# Antibody Fv mutants against the Ribonuclease E S1 domain

The target is the S1 motif domain of Ribonuclease E from Mycobacterium tuberculosis.

Target sequence: GNIYLGIVQNVLPSMEAAFVDIGRGRNGVLYAGEVNWDAAGLGGADRKIEQALKPGDYVVVQVSKDPVGHKGARLTTQ

Starting Fv, numbered sequentially along each chain: VH: QVKLVESGGGVVQPGRSLRLSCEASGFTDKDYVMHWVRQAPGKGLEWVAVINFVGNRKYYADSVKGRFTISRDNSKNTVFMQMDSLRAEDTAVYYCHRLELEDDELFDYWGQGTLVTVSS VL: DIQMTQSPSTLSASVGDRVTITCRASQSISTYVAWYQQKAGKAPKLLIYKASTLQSGVPSRFSGSGSETDFTLTISSLQPDDVATYYCQQESTRPYTFGQGTKVEIK

Predicted starting complex, target first:
Amino acid sequence: GNIYLGIVQNVLPSMEAAFVDIGRGRNGVLYAGEVNWDAAGLGGADRKIEQALKPGDYVVVQVSKDPVGHKGARLTTQ
Amino acid sequence: QVKLVESGGGVVQPGRSLRLSCEASGFTDKDYVMHWVRQAPGKGLEWVAVINFVGNRKYYADSVKGRFTISRDNSKNTVFMQMDSLRAEDTAVYYCHRLELEDDELFDYWGQGTLVTVSS
Amino acid sequence: DIQMTQSPSTLSASVGDRVTITCRASQSISTYVAWYQQKAGKAPKLLIYKASTLQSGVPSRFSGSGSETDFTLTISSLQPDDVATYYCQQESTRPYTFGQGTKVEIK
Repeated sequence: GNIYLGIVQNVLPSMEAAFVDIGRGRNGVLYAGEVNWDAAGLGGADRKIEQALKPGDYVVVQVSKDPVGHKGARLTTQ
Repeated sequence: QVKLVESGGGVVQPGRSLRLSCEASGFTDKDYVMHWVRQAPGKGLEWVAVINFVGNRKYYADSVKGRFTISRDNSKNTVFMQMDSLRAEDTAVYYCHRLELEDDELFDYWGQGTLVTVSS
Repeated sequence: DIQMTQSPSTLSASVGDRVTITCRASQSISTYVAWYQQKAGKAPKLLIYKASTLQSGVPSRFSGSGSETDFTLTISSLQPDDVATYYCQQESTRPYTFGQGTKVEIK
């Protein structure tokens, strides 16, 4: 999928996910399982979405699954 | 029409096992985190466990760690909780709980719960 | 584990009263708090997440506030439909612990 420079809008630890604005009107979703933890410099018990990303952060993401219905794109950093 | 349905509850003696199922239907996106939350009769809510979509990130409350195992079969849209070495204090209604993001809004979905009674 | 201390345990008020329920975390959790409503015999329902964001479809008489350790759920004008038990939950750090609950009654 396409690559975007996104802006983190919200971080939801209990969903293990973050909302990322990629300029397409609807936020994409970055799940913790799609984060490149090594690139974020996090290991072990520190592998938490809220440790990797904060609202307002710029993040390079790639679309891994196109939007379906009312759902935004699924994103990955790897 | 989205829904979550728990099953597998029952009455068992201490030390025995049960396997709970949570079947999801009607969701357009199956990439979700699923939580188990329990509530002892007349008591408050207690978070029990969580599993991510792939099934490789699993976490448990200390009270059940080593005895309960969460898993999932995505071909059946079902999350399981294997409960071994059951104790009286595990008696509760067990809910599966899913958070869903649609149109940048957060929605929550709960099953109706399945009762587990551990009694001699 | 992060303890969530919720008060009061039981609250009795008249229709139209302003109702305030508080929740205190044993350590800072930023704004990672959700509030749930549970009516007798039913599963819980999300009211508020991220401390102050109202869930879609929840009446505007519900509001949430707070950050770090001290959080409040407010019902601006209590209605009969609001008779329920209310729980806060921290969502910052696993295990995602709940408060003990507040039963709200009409007197």

All structures and outcomes here are computed, and none has been confirmed by experiment.

## CDR-L3, CDR-H3 and CDR-H1

The first mutation is VL arginine 94 to serine, in CDR-L3, where the arginine forms a salt bridge with target Glu16. The predicted interaction with the target is essentially unaffected, so the starting design remains the parent, the best design so far on which each mutant is built. The serine makes no lasting contact. The bridge may be dispensable because VH Arg57 also pairs with target Glu16.

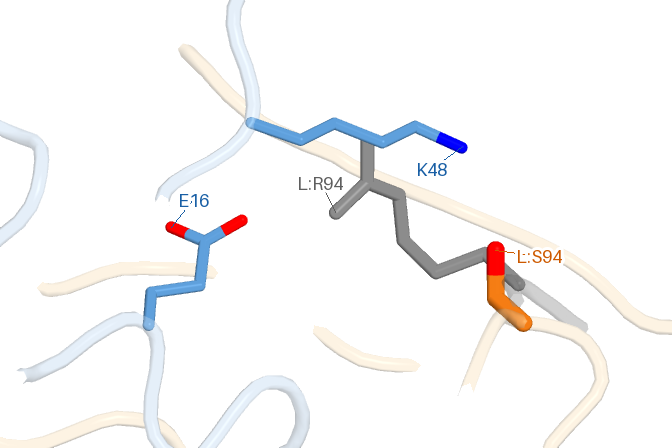
VL arginine 94 to serine near target Glu16 and Lys48, with the old side chain in gray, the new one in orange and target residues in blue. Only one of the repeated predictions is pictured each time, with dashes for its possible hydrogen bonds; only those that persist from model to model count as bonds in the text.

VH leucine 99 to tyrosine changes a CDR-H3 residue that rests against target Met15. Versus the parent, this mutant is predicted to be an equally good binder, and it is not kept. The tyrosine lies against the same methionine, which suggests that an aromatic ring and a branched aliphatic side chain offer comparable nonpolar surface here.

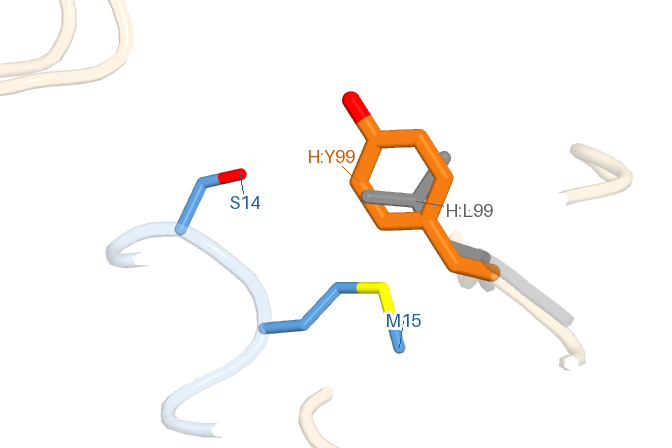
VH leucine 99 to tyrosine, with target Ser14 and Met15.

VH aspartate 31 to glutamate lies in CDR-H1. The aspartate sits against target Arg74 in a salt bridge, and its backbone hydrogen bonds to target Tyr31. Computed binding strength is higher than for the parent, and this mutant becomes the new parent.

The glutamate forms salt bridges with target Lys65, Lys71 and Arg74, lies against the last two, and both touches and hydrogen bonds to target Tyr31. One extra methylene probably lets the same charge reach further into this basic patch. Elsewhere, VH Phe53, Arg57 and Leu101 gain contact with target Tyr31, Ala32 and Met15, respectively. VH Glu100 gives up its bridge to target Lys71, and VH Asp104 loses a hydrogen bond to the backbone of target Asn27.

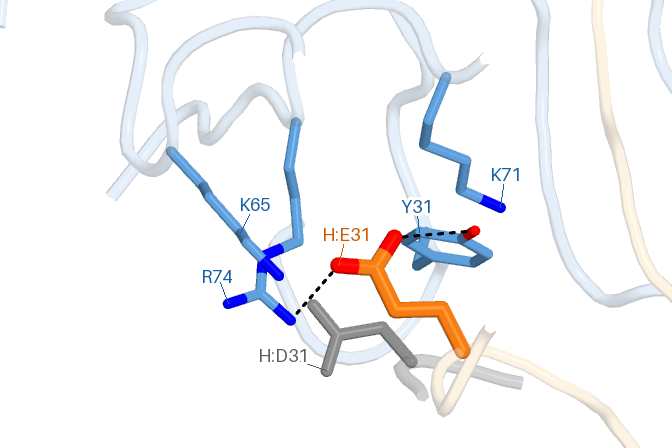
VH aspartate 31 to glutamate, with target Tyr31, Lys65, Lys71 and Arg74.

## Around target Lys48, Phe19 and Tyr31

VL threonine 93 to aspartate alters a CDR-L3 residue that only grazes target Lys48. Next to the parent, the mutant is predicted to bind worse, and it is dropped. The aspartate forms a salt bridge with that lysine but also lies close to target Glu50. Repulsion between the two acids may outweigh the new pairing.

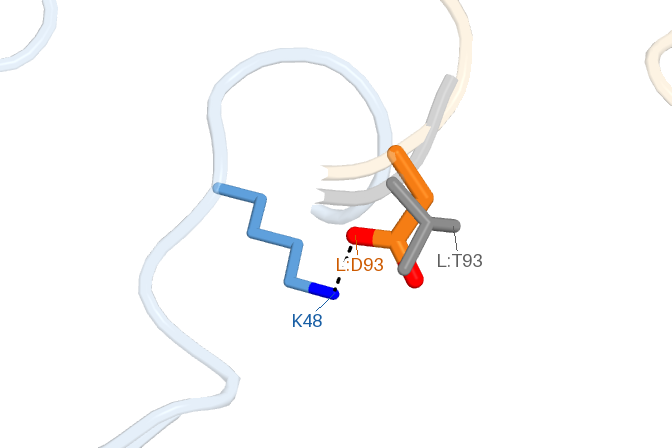
VL threonine 93 to aspartate, with target Lys48.

In CDR-H3, VH glutamate 105 to leucine replaces a side chain in marginal contact with target Phe19. The modelled interaction suffers, and the glutamate stays. The leucine finds no consistent partner on the target, so the added hydrophobic surface appears to go unused. The contacts do not explain the loss itself.

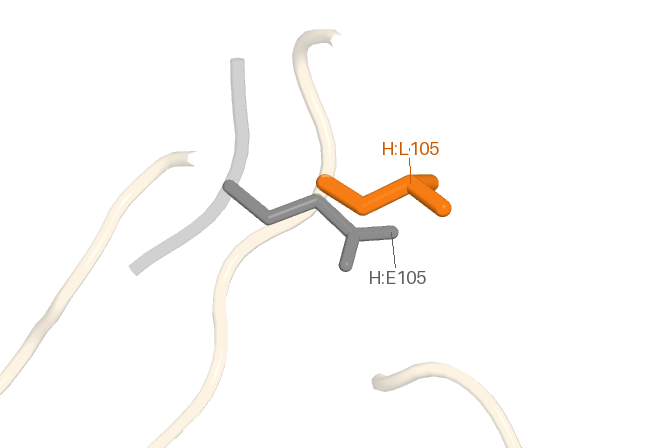
VH glutamate 105 to leucine, with no target residue close enough to be drawn.

VH phenylalanine 53 to histidine is in CDR-H2, where the phenyl ring lies against target Tyr31 and Arg74. The prediction makes this mutant a weaker binder than the parent, and it is set aside. The histidine still touches the tyrosine but no longer the arginine, and VH Arg57 loses contact with target Ala32. A smaller, more polar ring probably covers this surface less well.

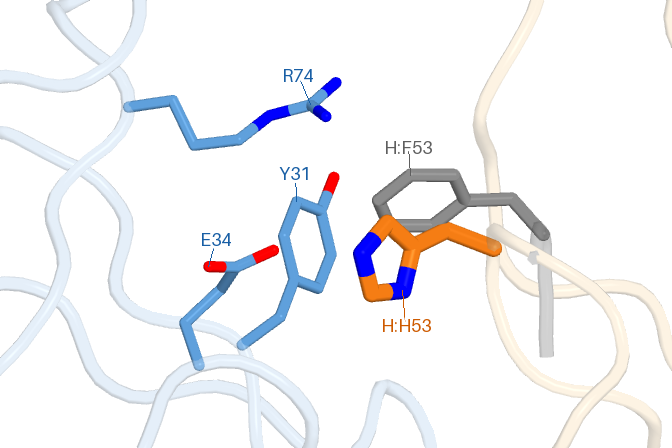
VH phenylalanine 53 to histidine, with target Tyr31, Glu34 and Arg74.

VH aspartate 104 to asparagine changes a CDR-H3 residue that touches and hydrogen bonds to target Asn27. Predicted binding strength is level with the parent, which is retained. The asparagine preserves both interactions and also meets target Phe19. The position seems to need no negative charge, since an amide of similar size serves as well.

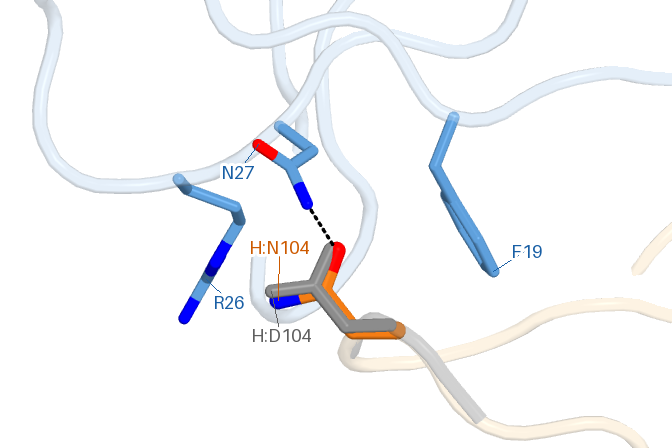
VH aspartate 104 to asparagine, with target Phe19, Arg26 and Asn27.

## The basic patch and the Asn10 to Met15 stretch of the target

VH glutamate 31 to valine replaces the residue that pairs with target Lys65, Lys71 and Arg74 and hydrogen bonds to target Tyr31. In the model, the mutant binds far worse than the parent, and the glutamate is kept. Valine only rests against the tyrosine, which VH Phe53 no longer touches. VH Glu100 regains its bridge to target Lys71, evidently without making up the difference. Taken together, aspartate, glutamate and valine suggest that both charge and reach matter at VH position 31.

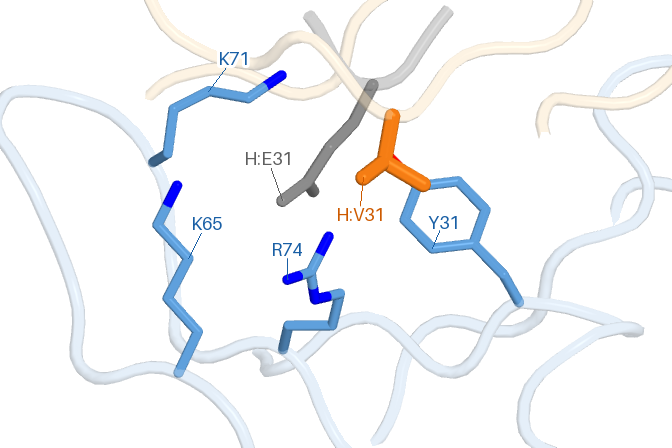
VH glutamate 31 to valine, with target Tyr31, Lys65, Lys71 and Arg74.

VL serine 92 to glutamate alters a CDR-L3 residue that brushes target Glu50. The predicted interaction suffers, and the mutation is not carried forward. The glutamate makes only faint contact with target Pro13 and Glu50 and gains no salt bridge. As at VL position 93, an acid near target Glu50 may be unfavorable, though such light contacts leave the cause uncertain.

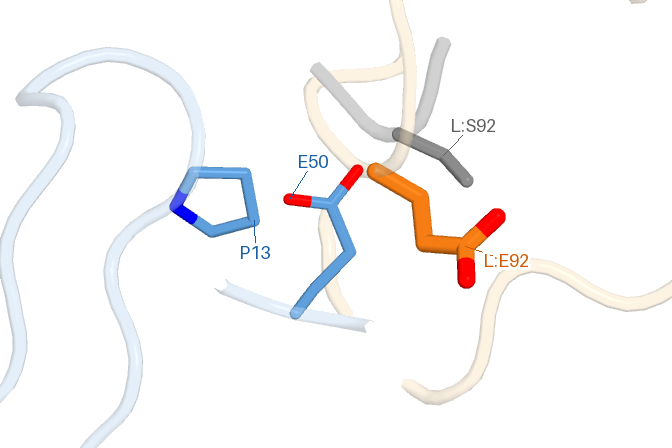
VL serine 92 to glutamate, with target Pro13 and Glu50.

In CDR-L2, VL lysine 50 to histidine changes a residue that lies against target Asn10 and hydrogen bonds to it. This mutant is expected to bind about as well as the parent, and the lysine stays. The histidine only skims target Asn10 and Val11, while VH Asp104 recovers its hydrogen bond to the backbone of target Asn27. The lysine's bond probably contributes little, as is common where water competes for polar groups.

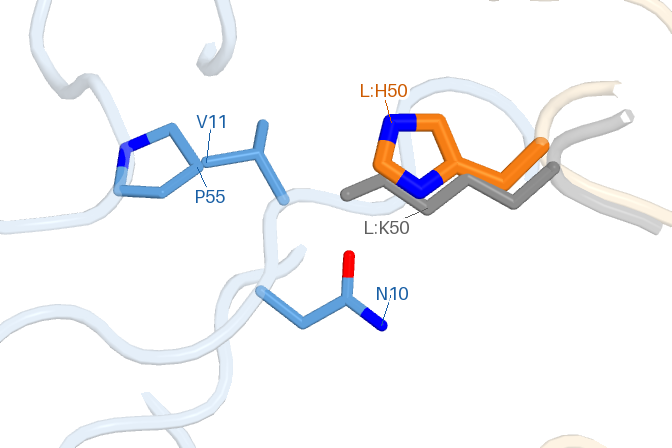
VL lysine 50 to histidine, with target Asn10, Val11 and Pro55.

VH leucine 99 to glycine removes a CDR-H3 side chain that, in the current parent, sits against target Ser14. Computed binding strength is far lower than for the parent, and the mutant is discarded.

Glycine hardly reaches target Met15, and the changes spread. VH Glu31 loses its bridge to target Lys65 and comes close to the like charge of target Glu34, while VH Phe53 and Arg57 lose contact with target Tyr31 and Ala32. VH Asp29 and Glu100 gain polar contacts, apparently too little to compensate. Since tyrosine is tolerated here in the starting design, the position probably needs bulk to fill space and steady the loop, rather than leucine in particular.

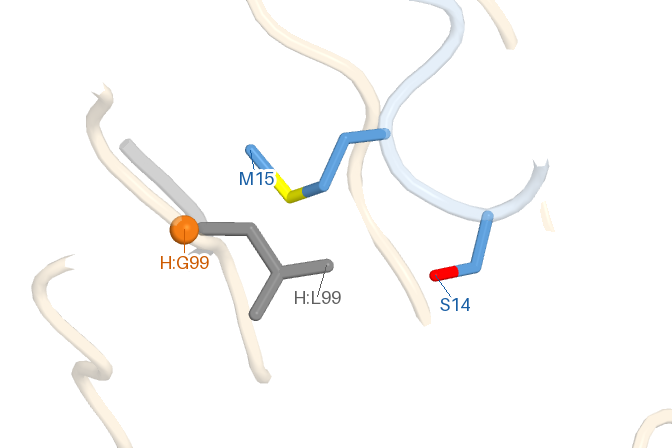
VH leucine 99 to glycine, with target Ser14 and Met15.

VL glutamate 91 to glutamine is in CDR-L3, where the glutamate touches target Ser14 and hydrogen bonds to it. The mutant and the parent are predicted to bind equally well, so the parent stands. Glutamine keeps the contact without the hydrogen bond, suggesting that neither that bond nor the charge counts for much.

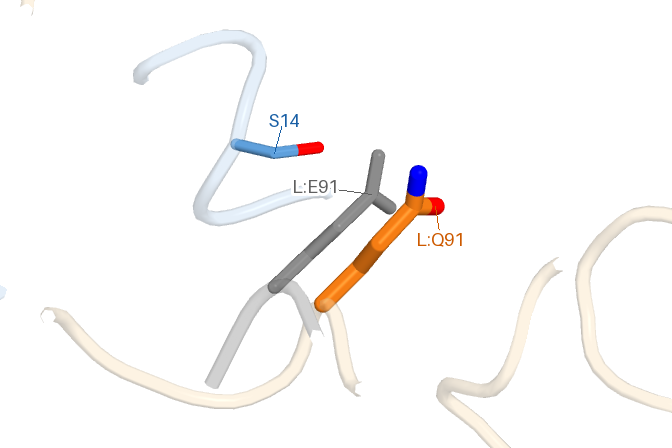
VL glutamate 91 to glutamine, with target Ser14.

## Around target Pro13 to Glu16

VH valine 33 to leucine changes a CDR-H1 residue that rests on target Met15. The modelled interaction suffers, and valine is retained. The leucine touches both target Met15 and Glu16, but VH Phe53, Arg57 and Leu101 lose their contacts with target Tyr31, Ala32 and Met15. The longer side chain may push the partners slightly apart at a spot with little spare room.

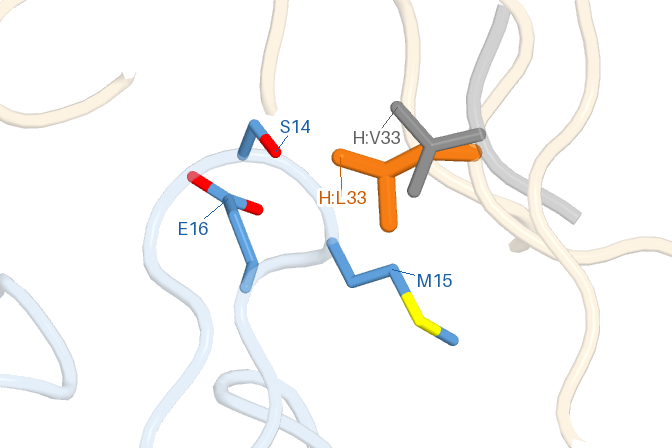
VH valine 33 to leucine, with target Ser14, Met15 and Glu16.

VH tyrosine 59 to serine replaces a CDR-H2 residue that makes only glancing contact with target Glu16. Versus the parent, the mutant is predicted to be a much weaker binder, and it is dropped. The serine has no stable target contact. VH Phe53, Arg57 and Leu101 again lose contacts, while VH Glu100 and Asp104 settle against target Lys71 and Arg26. The tyrosine's own contact cannot explain so large an effect, and its ring may instead support neighboring binder residues such as VH Arg57.

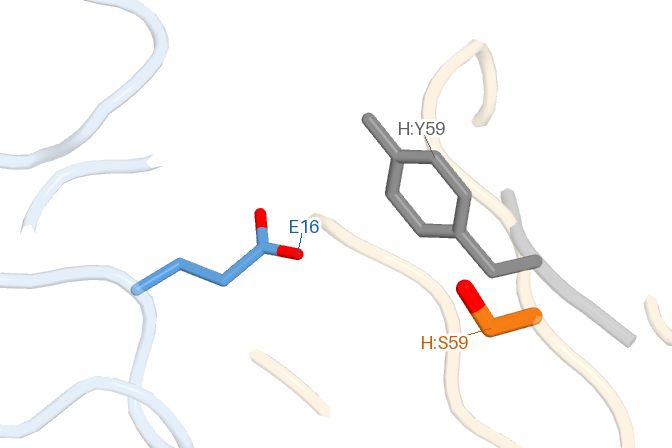
VH tyrosine 59 to serine, with target Glu16.

Also in CDR-H2 is VH arginine 57 to valine. The arginine forms a salt bridge with target Glu16, lies against target Ala32 and hydrogen bonds to the backbone of target Arg47. Predicted binding strength falls far below the parent's, and the arginine stays. The mutant cannot be placed reliably on the target, so its contacts are unknown. A short nonpolar side chain can supply neither polar interaction, and the arginine probably anchors this side of the interface in a way that VL Arg94 does not.

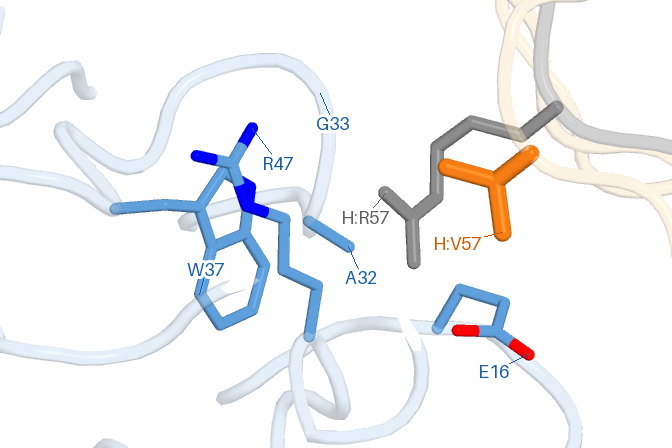
VH arginine 57 to valine, with target Glu16, Ala32, Gly33, Trp37 and Arg47.

VL tyrosine 96 to phenylalanine lies in CDR-L3. The tyrosine sits against target Ser14 and hydrogen bonds to the backbone of target Pro13. Next to the parent, the mutant is predicted to bind better, and it becomes the new parent. The phenylalanine gives up the hydrogen bond and lies against both target Pro13 and Ser14. Removing the hydroxyl may let the ring settle against the proline and spare the cost of burying a polar group.

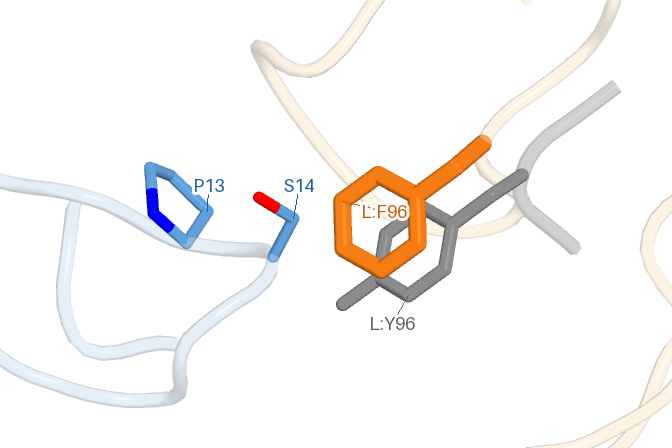
VL tyrosine 96 to phenylalanine, with target Pro13 and Ser14.

VH valine 33 to tryptophan changes the CDR-H1 residue that now contacts target Met15 and Glu16. The predicted interaction suffers severely, and the mutation is not kept. No trustworthy bound arrangement emerges for this mutant. Together with the smaller loss for leucine, this suggests a tight space that tolerates a side chain less well the larger it grows beyond valine.

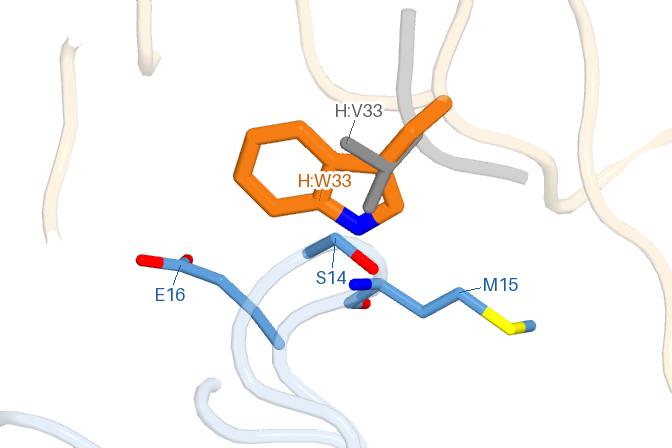
VH valine 33 to tryptophan, with target Ser14, Met15 and Glu16.

## The interface as a whole

The best design carries two mutations, VH aspartate 31 to glutamate and VL tyrosine 96 to phenylalanine. It is predicted to bind far better than the starting Fv, although confidence in its modelled interface is only moderate.

Final Fv: VH: QVKLVESGGGVVQPGRSLRLSCEASGFTDKEYVMHWVRQAPGKGLEWVAVINFVGNRKYYADSVKGRFTISRDNSKNTVFMQMDSLRAEDTAVYYCHRLELEDDELFDYWGQGTLVTVSS VL: DIQMTQSPSTLSASVGDRVTITCRASQSISTYVAWYQQKAGKAPKLLIYKASTLQSGVPSRFSGSGSETDFTLTISSLQPDDVATYYCQQESTRPFTFGQGTKVEIK

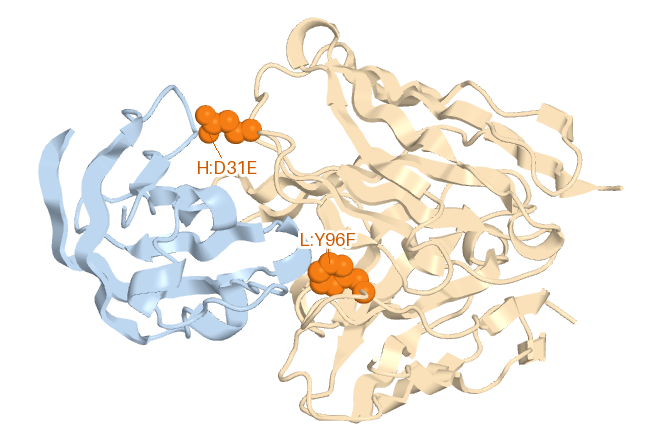
The final complex, with the target in pale blue, the binder in pale orange and the side chains that differ from the start as orange spheres.

The predictions favor a long acidic side chain at VH position 31, facing the target's basic patch. In the final model, this glutamate pairs with target Lys65 and Arg74, while VH Asp29 takes target Lys71. They also favor arginine at VH position 57, linking target Glu16 to the backbone of target Arg47, with phenylalanine at VH position 53 against target Tyr31 and tyrosine at VH position 59.

Around target Pro13 to Met15, the predictions favor closely fitted, largely nonpolar side chains: phenylalanine at VL position 96, a small valine at VH position 33, and a bulky leucine or tyrosine at VH position 99. VL positions 50, 91 and 94 and VH position 104 each tolerate the one substitution tried.

The changes to avoid, by these predictions, are acids at VL positions 92 and 93 near target Glu50, larger residues at VH position 33, small ones at VH positions 59 and 99, histidine at VH position 53, and aliphatic replacements for the charged residues at VH positions 31, 57 and 105.